# Substitutions in a nanobody against a DUF2505 protein

The target is a DUF2505 domain-containing protein from Micrococcales, and the sequence used may be just one domain of it.

Target sequence: MHLTVEQTYPASVDDVAAMLADESFVRWRAERSTTAGTVEQADVDHAPDGAFTVVVRRTLPTDQIPAQVRPFVGERLEVRQAEAWEAPDGGAGRRVGTVALEITGTPVRLTGTVALEPTADGTLQVYRGEVKAAVPLFASFVEEAAAATVRTTLAAEEQAGRDWLAGTR

The binder is a 116-residue nanobody, numbered sequentially along its chain.

Starting sequence: QVQLVESGGGLVRTGGSLRLSCAASGSVFTILEWKWYRQAPGLQREWIATIDFLGNTAYASSVEGRFTGSRENEETVYLYLNNLEPEDTAVYYCEVRVAGSEEGYWGQGTQVTVSS

Predicted starting complex, target first:
């Protein structure tokens, strides 16, 4: 299942990239959006050329999953999210990267690209990817459910980023 | 098919609190996400909260920190409205989106009125 999600920020591409590369922000955003589970890891690594990577790992309870689906997802959900942002290349003032998300305990993966694009009012962040579920009879349902979860998470992350940029932490 | 009933609206004073509920019946295990909207008189309908299949939440900036959504079970979600202000006066609607459907299912709404 293909998925595109757009987020908007009232700040320059450089300021948004600095926020996304700030480990304090990444941890705060992860903890703010993880209400029933636990943030196990929230790390940012910087390269000298301005490239950076983000790793967030969460453990979520399975008690909210419908009983019909629960046998296929295991006793706990571990969500591993990784982003790899390329160095700034000058040019058009864009930033680009890749994203991968795995849900341990389900056969669900998201892989794709992410970009920051300058706009008249600030920055547009675009996620483009594919959600795949390797389950024979339930693939469409599981992919739709995972896509809904990803859209909700990205909407929460957009609001967190807007609050951070406004200084309302 | 899914049918929705919102409840919990009413009249409260500024600074007061309410708990809204959205109760679903029918094929509830096909529900992928629950959304809350509101519509004040003379304004367009505004998205305010989402609760997804796993219980993750997202909020509009206008309500974040004051409103909290939670999923009680497969049939019921709550929206806790705290620190209410007159600008929160609106009809509050619940929408669900289900697997395999392009359109959502809506309730009839519940009125919230916040007095000075």
């Amino acid at each position: 299942m293909h998925l595109t999600v757009e987020q908007t920020y009232p700040a320059s591409v450089d300021d948004v990239a600095a926020m996304l590369a700030d480990e304090s922000f990444v941890r705060w955003r992860a903890e703010r959006s993880t209400t029933a589970g636990t943030v196990e890891q929230a790390d940012v690594d910087h390269a000298p050329d301005g490239a950076f990577t983000v790793v967030v790992r969460r453990t979520l309870p399975t008690d909210q999953i419908p009983a019909q689906v629960r046998p296929f997802v295991g006793e706990r959900l571990e969500v591993r999210q990784a982003e790899a942002w390329e160095a700034p290349d000058g040019g058009a003032g864009r930033r680009v990267g890749t994203v991968a998300l795995e849900i341990t305990g389900t056969p669900v993966r998201l892989t794709g690209t992410v970009a920051l694009e300058p706009t008249a009012d600030g920055t547009l962040q675009v996620y483009r990817g594919e959600v795949k579920a390797a389950v024979p009879l339930f693939a469409s349902f599981v992919e739709e459910a995972a896509a809904a979860t990803v859209r909700t998470t990205l909407a929460a992350e957009e609001q967190a980023g807007r609050d951070w940029l406004a200084g309302t932490r | 098919q899914v049918q929705l009933v919102e409840s919990g609206g009413g009249l409260v004073r500024t600074g007061g609190s309410l708990r809204l509920s959205c109760a679903a019946s029918g094929s509830v295990f096909t529900i992928l996400e629950w959304k809350w909207y509101r519509q004040a008189p003379g304004l367009q309908r505004e998205w305010i909260a989402t609760i997804d299949f796993l219980g993750n939440t997202a909020y509009a900036s206008s309500v974040e920190g004051r409103f909290t959504g939670s999923r009680e079970n497969e049939e019921t979600v709550y929206l806790y409205l705290n620190n209410l202000e007159p600008e929160d006066t609106a009809v509050y609607y619940c929408e669900v989106r289900v697997a395999g459907s392009e359109e959502g299912y809506w309730g009839q709404g519940t009125q919230v009125t916040v007095s000075s």

The target site combined a helical stretch from Ser140 to Asp163, a loop from Gln64 to Val69, and neighbors such as Arg32 and Leu77. The nanobody's CDR2 lay across helix and loop, CDR1 and CDR3 met the helix near target Phe141, and framework residues reached the edges.

All structures here were modeled, so every binding effect is a prediction, not a measurement. Each variant was built on, and compared with, the working design, meaning the best one up to that point.

## Ala99 to Asn

The first variant put asparagine in place of Ala99, a CDR3 residue resting against target Phe141. With this substitution, the binder was predicted to bind more avidly, and it became the working design. Asn99 kept the Phe141 contact and added a hydrogen bond to target Glu144, the likely source of the gain.

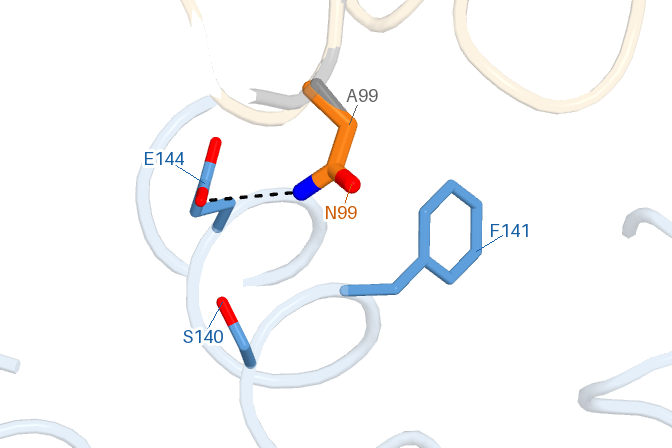
Asparagine (new, orange) in place of Ala99 (old, gray), with target Ser140, Phe141 and Glu144 in blue. In every panel, a dashed line is a polar contact in that particular model; some don't hold up in repeat predictions, and the text doesn't count them.

## Gly55 to Pro

Proline went in place of Gly55, a CDR2 residue that grazed target Thr35. The predicted effect on binding was a large impairment. No reliable bound structure emerged. Proline restricts the backbone, which may not have suited the loop in this particular sequence.

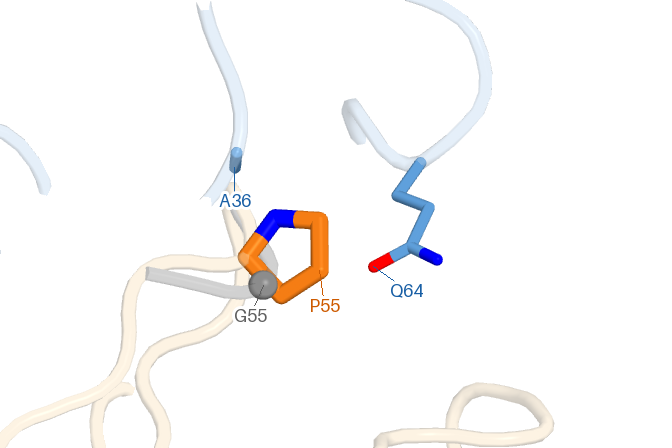
Proline in place of Gly55, overlaid on the earlier pose beside target Ala36 and Gln64.

## Phe29 to Ser, Phe53 to Leu, Asn99 to Ala, Gly100 to Asp

This variant put serine in place of Phe29, leucine in place of Phe53, alanine in place of Asn99 and aspartate in place of Gly100. On the target, Phe29 had brushed Gln68, Phe53 had met Pro66 and Ala145, and both Asn99 and the Gly100 backbone had hydrogen-bonded to Glu144. The predicted call was better, and all four were carried forward.

Ser29 made no lasting contact, Leu53 kept the same partners, and Ala99 gave up the hydrogen bond. Asp100 retained the backbone bond, though its charge lay near the like charge of target Glu144. Binder Ser61 gained a hydrogen bond to target Gln159. No single substitution could be credited.

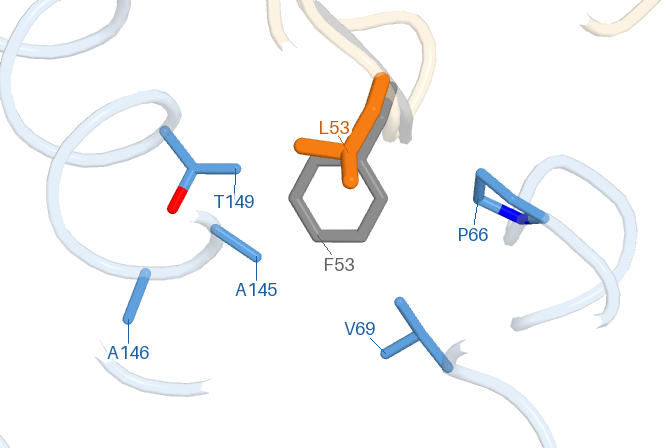
Leucine in place of Phe53, with target Pro66, Val69, Ala145, Ala146 and Thr149.

## Tyr59 to Leu

Leucine went in place of Tyr59, a CDR2 residue that only skimmed target Gln159. With the working design as the baseline, this lowered predicted affinity. Leu59 was equally peripheral, while binder Leu32 replaced Thr30 against target Phe141. The cost was probably indirect.

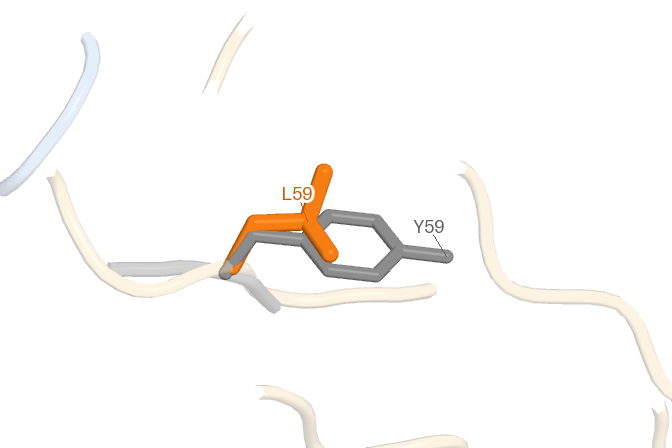
Leucine in place of Tyr59, with no target residue close enough to draw.

## Glu33 to Met

Methionine went in place of Glu33, a CDR1 residue in slight contact with target Ala148 and Thr152. Once it was introduced, the nanobody became a weaker binder in the prediction. Met33 settled against Ala148, a reasonable nonpolar pairing, so the contacts did not explain the loss.

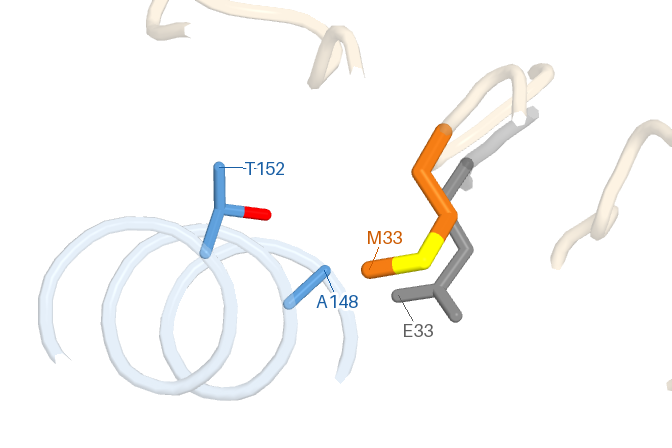
Methionine in place of Glu33, with target Ala148 and Thr152.

## Leu54 to Glu

Glutamate went in place of Leu54, which nestled against target Ile65 and Thr149. With glutamate there, the binder was expected to bind far less avidly. The complex could not be modeled with confidence. Pressing a carboxylate against isoleucine costs it water without supplying a partner, so this spot probably needed a nonpolar side chain.

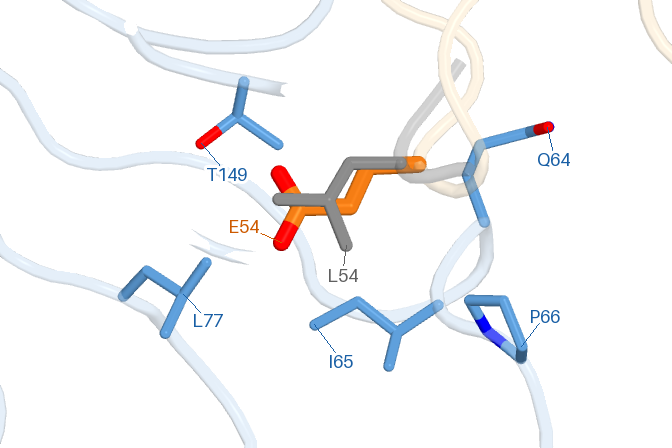
Glutamate in place of Leu54, overlaid on the earlier pose among target Gln64, Ile65, Pro66, Leu77 and Thr149.

## Leu32 to Phe, Leu53 to Asp, Tyr59 to Arg, Val98 to Gly

Here phenylalanine stood in place of Leu32, aspartate in place of Leu53, arginine in place of Tyr59 and glycine in place of Val98. Leu32 had lain against target Glu144 and Ala145, and Leu53 against Pro66 and Ala145. Tyr59 and Val98 had grazed target Gln159 and Glu144, respectively.

The set brought a large predicted impairment to binding, and left no trustworthy pose. A charge facing proline and alanine was one plausible cause, but the four effects could not be separated.

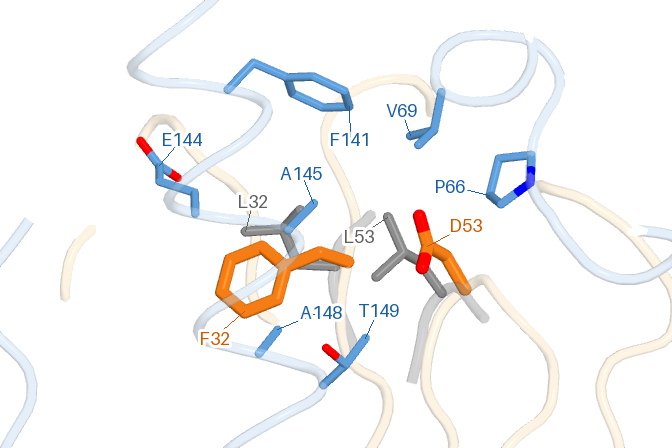
Phenylalanine in place of Leu32 and aspartate in place of Leu53, overlaid on the earlier pose near target Pro66, Phe141, Glu144 and Ala145.

## Tyr59 to Arg

Arginine alone went in place of Tyr59, at the fringe of target Gln159. The predicted call was worse. Arg59 found no firmer contact, and binder Thr30 again left target Phe141. The loss was milder than with all four substitutions, suggesting that the others had added to it.

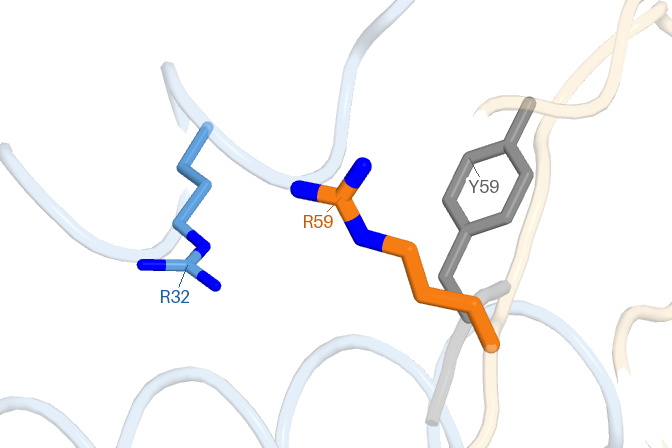
Arginine in place of Tyr59, with target Arg32.

## Leu53 to Gly

Glycine went in place of Leu53, which covered target Pro66 and Ala145. Against the working design, this sharply lowered predicted affinity, and no dependable pose remained. Removing the side chain presumably emptied the nonpolar space between the target's loop and helix, and may also have loosened CDR2.

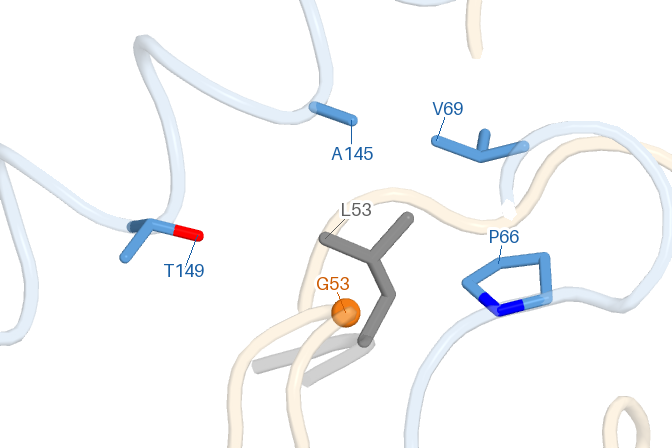
Glycine in place of Leu53, with target Pro66, Val69, Ala145 and Thr149.

## Asp52 to Ala, Leu53 to Lys, Thr57 to Val, Ala58 to Ser

This variant put alanine in place of Asp52, lysine in place of Leu53, valine in place of Thr57 and serine in place of Ala58. On the target, Asp52 had met Thr149 and Thr152, Leu53 had met Pro66 and Ala145, Thr57 had brushed Thr152 and Ala156, and Ala58 had adjoined Ala155 and Ala156.

Once these were introduced, the nanobody was predicted to be a much weaker binder, with no convincing placement. Lys53 again offered charge to a nonpolar patch, though any of the four could have contributed.

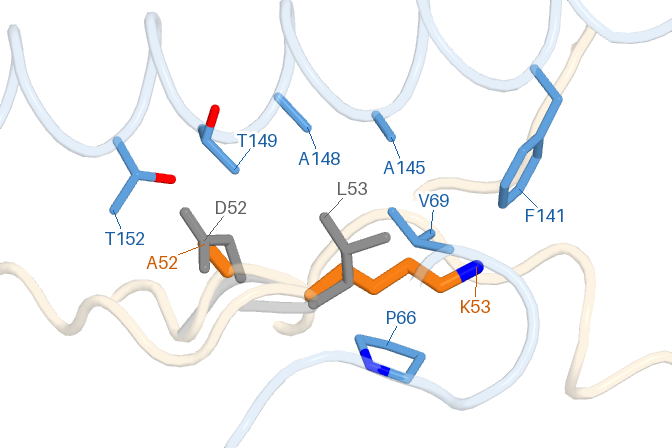
Lysine in place of Leu53 and alanine in place of Asp52, overlaid on the earlier pose near target Pro66, Ala145, Thr149 and Thr152.

## Leu53 to Phe, Ala99 to Asn

Phenylalanine went in place of Leu53, beside target Pro66 and Ala145, and asparagine in place of Ala99, beside target Phe141. With this pair, the binder was predicted to bind less avidly.

Phe53 also reached Phe141, but Asn99 did not recover its hydrogen bond to target Glu144. Binder Thr30 lost Phe141, and Ser61 lost its bond to target Gln159. Asparagine's earlier benefit may have depended on its neighbors, since position 100 now held aspartate.

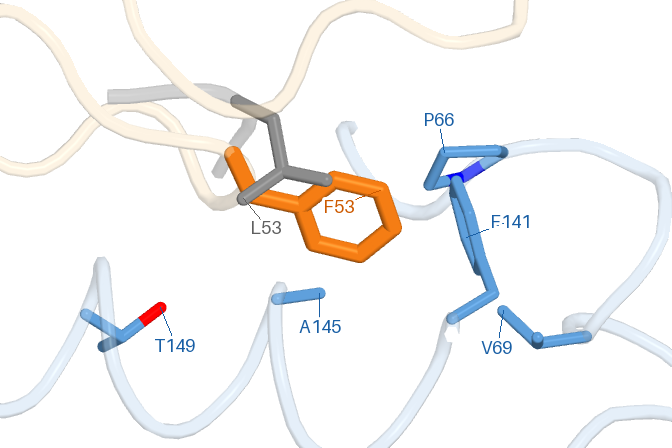
Phenylalanine in place of Leu53, with target Pro66, Val69, Phe141, Ala145 and Thr149.

## Leu53 to Phe, Gly55 to Pro

Phenylalanine again went in place of Leu53, beside target Pro66 and Ala145, now with proline in place of Gly55, which had no steady contact. The pair gave a predicted improvement in binding and entered the working design.

Phe53 extended its reach to target Val69, Pro55 leaned on target Gln64, and binder Asp52 formed hydrogen bonds to target Thr149 and Thr152. A stiffer CDR2 may have seated better. Yet proline had fared badly before, also beside Phe53, when positions 29, 99 and 100 differed. Its effect apparently depended on the surrounding sequence.

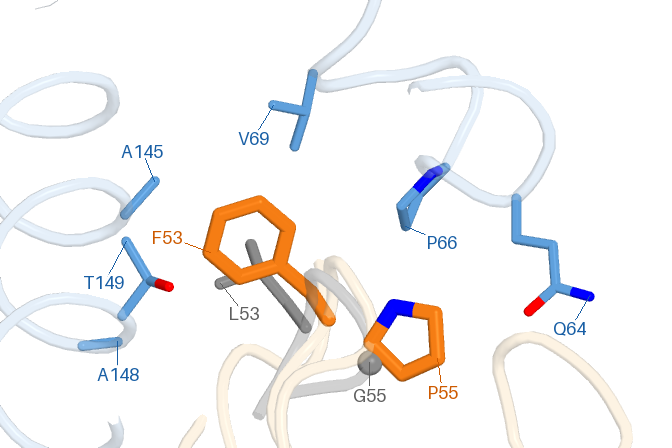
Phenylalanine in place of Leu53 and proline in place of Gly55, with target Gln64, Pro66, Val69, Ala145 and Thr149.

## Leu32 to Ile, Asn56 to Thr

Isoleucine went in place of Leu32, which met target Glu144 and Ala145, and threonine in place of Asn56, which touched target Thr152 and hydrogen-bonded to Thr153. The predicted call was far worse.

Ile32 gained target Phe141 as binder Thr30 lost it. Thr56 touched both threonines without a hydrogen bond, and binder Asp52 came away from target Thr152. Weakened polar pairing along the helix was a plausible cause, though neither substitution was isolated.

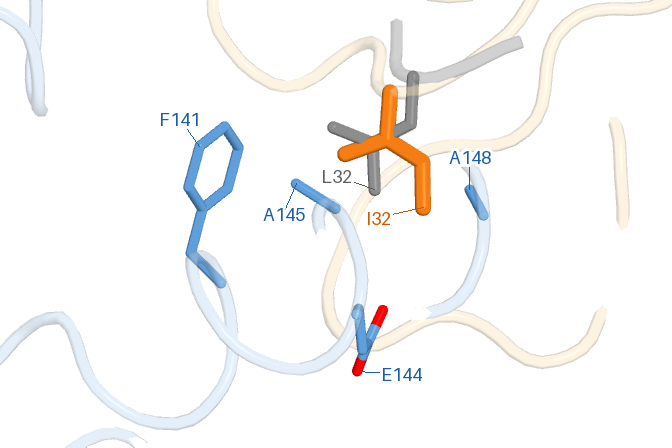
Isoleucine in place of Leu32, with target Phe141, Glu144, Ala145 and Ala148.

## Tyr59 to Lys

Lysine went in place of Tyr59, still only skimming target Gln159. With the working design as the baseline, this raised predicted affinity, and it was kept. Lys59 remained peripheral, but binder Ser61 gained a hydrogen bond to the Gln159 backbone, suggesting an indirect benefit. Positive charge alone seemed insufficient, since arginine had done worse in an earlier background.

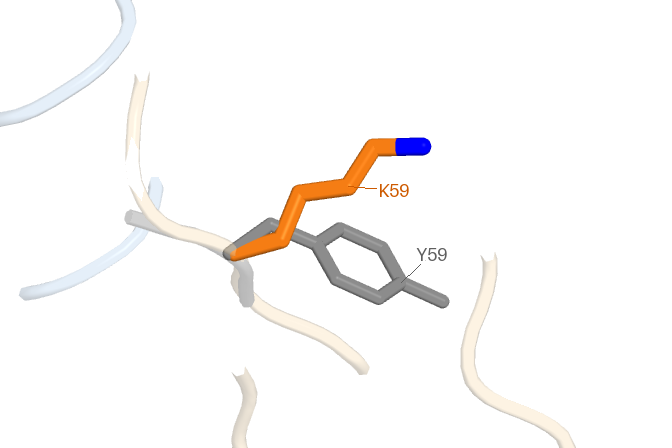
Lysine in place of Tyr59, with no target residue close enough to draw.

## Lys59 to Glu

Glutamate then went in place of Lys59, at the margin of target Gln159. Once it was introduced, the nanobody became a weaker predicted binder. Glu59 stayed marginal, while binder Thr30 lost target Phe141, Phe53 lost target Val69, and Asp52 lost its bond to target Thr152. This position again seemed to act through the overall seating.

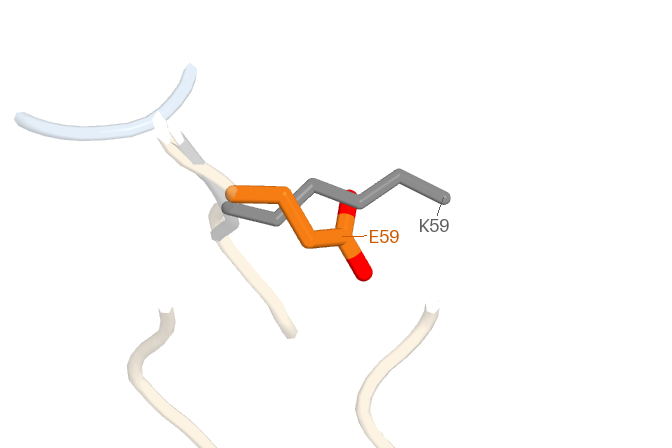
Glutamate in place of Lys59, with no target residue close enough to draw.

## Leu32 to Phe

Phenylalanine alone went in place of Leu32, against target Glu144 and Ala145. With it, the binder was expected to bind far less avidly. The ring added target Phe141 and Ala148, but binder Thr30, Trp47 and Thr50 lost target Phe141, Gln159 and Thr152, respectively. The extra bulk probably pushed the nanobody out of its fit.

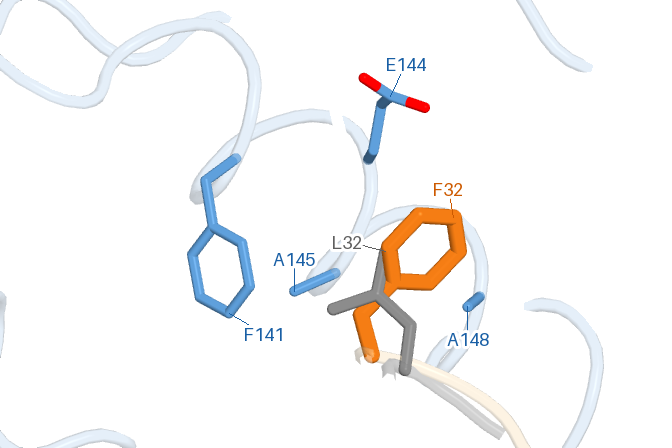
Phenylalanine in place of Leu32, with target Phe141, Glu144, Ala145 and Ala148.

## Asp52 to Leu, Phe53 to Pro, Thr57 to Ser, Ala99 to Thr

This variant put leucine in place of Asp52, proline in place of Phe53, serine in place of Thr57 and threonine in place of Ala99. On the target, Asp52 had hydrogen-bonded to Thr149 and Thr152, Phe53 had covered Pro66, Val69 and Ala145, Thr57 had grazed Thr152 and Ala156, and Ala99 had touched Phe141.

Together they caused a large predicted impairment to binding, with no credible pose. Leucine lacks aspartate's hydrogen-bonding side chain and proline lacks the ring's reach, so either or both may have mattered.

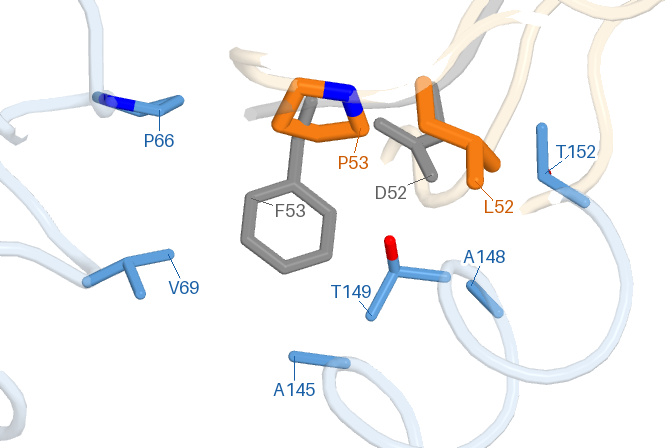
Proline in place of Phe53 and leucine in place of Asp52, overlaid on the earlier pose near target Pro66, Val69, Ala145, Thr149 and Thr152.

## Thr30 to Ser, Asn56 to Ser, Thr57 to Leu, Ala58 to Val

Serine went in place of both Thr30 and Asn56, leucine in place of Thr57 and valine in place of Ala58. On the target, Thr30 had met Pro66 and Phe141, Asn56 had bonded to Thr153, Thr57 had brushed Thr152 and Ala156, and Ala58 had faced Ala155 and Ala156. The predicted call was far worse.

Ser30 kept only glancing contacts, Ser56 lost the hydrogen bond, and binder Asp52 lost its bond to target Thr149. Val58 kept its partners, but its bulk may have lifted binder Trp47 and Thr50 off the helix. The blame could not be apportioned.

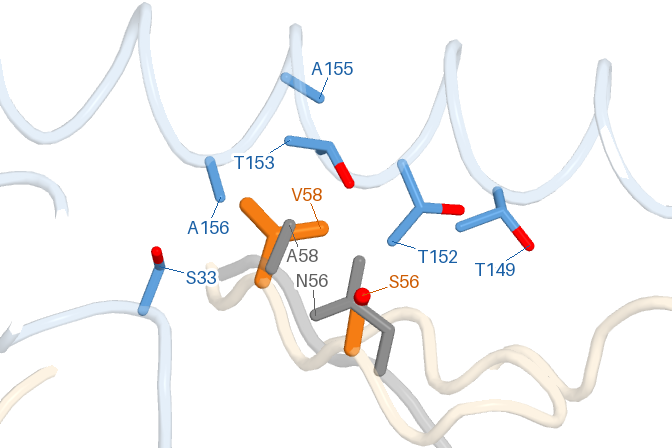
Serine in place of Asn56 and valine in place of Ala58, with target Ser33, Thr149, Thr152, Thr153, Ala155 and Ala156.

## The final design

The best design overall was the variant that introduced Lys59. It differed from the start by Ser29, Pro55, Lys59 and Asp100, and was predicted to bind far better, through a confidently modeled interface.

Final sequence: QVQLVESGGGLVRTGGSLRLSCAASGSVSTILEWKWYRQAPGLQREWIATIDFLPNTAKASSVEGRFTGSRENEETVYLYLNNLEPEDTAVYYCEVRVADSEEGYWGQGTQVTVSS

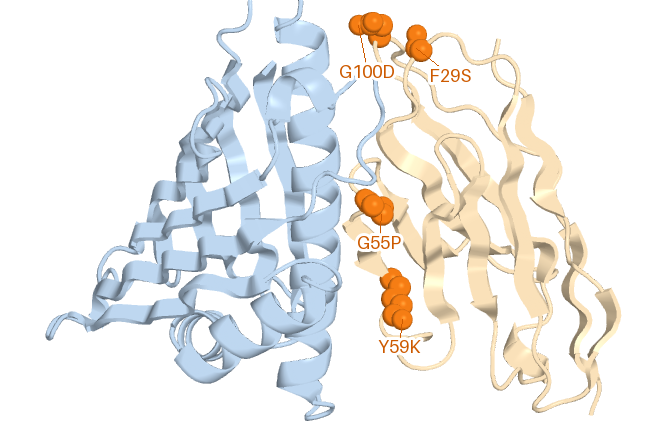
The whole final complex, target in pale blue and binder in pale orange, with side chains that differ from the start as orange spheres.

## What this target wants

The predictions favored nonpolar side chains where the target's loop met its helix: phenylalanine or leucine at binder position 53, against target Pro66 and Ala145, and leucine at 54, against target Ile65 and Thr149. They also favored hydrogen-bonding partners for the helix threonines, with binder Asp52 facing Thr149 and Thr152 and Asn56 facing Thr153, although neither was changed alone.

Around target Phe141 to Ala145, the preferred arrangement used modest side chains, binder Thr30, Leu32 and Ala99. Binder Ala58 faced the helix alanines, while framework Ser61, Glu64, Arg71 and Glu74 supplied polar contacts at the edges. Pro55 and Asn99 were favored only in certain backgrounds, and lysine was the preferred residue at 59, apparently for indirect reasons.

The predictions argued against glycine at binder position 53, glutamate at 54, phenylalanine at 32 and methionine at 33, and less directly against charge at 53. Above all, they favored preserving the whole fit over adding a local contact that cost others elsewhere.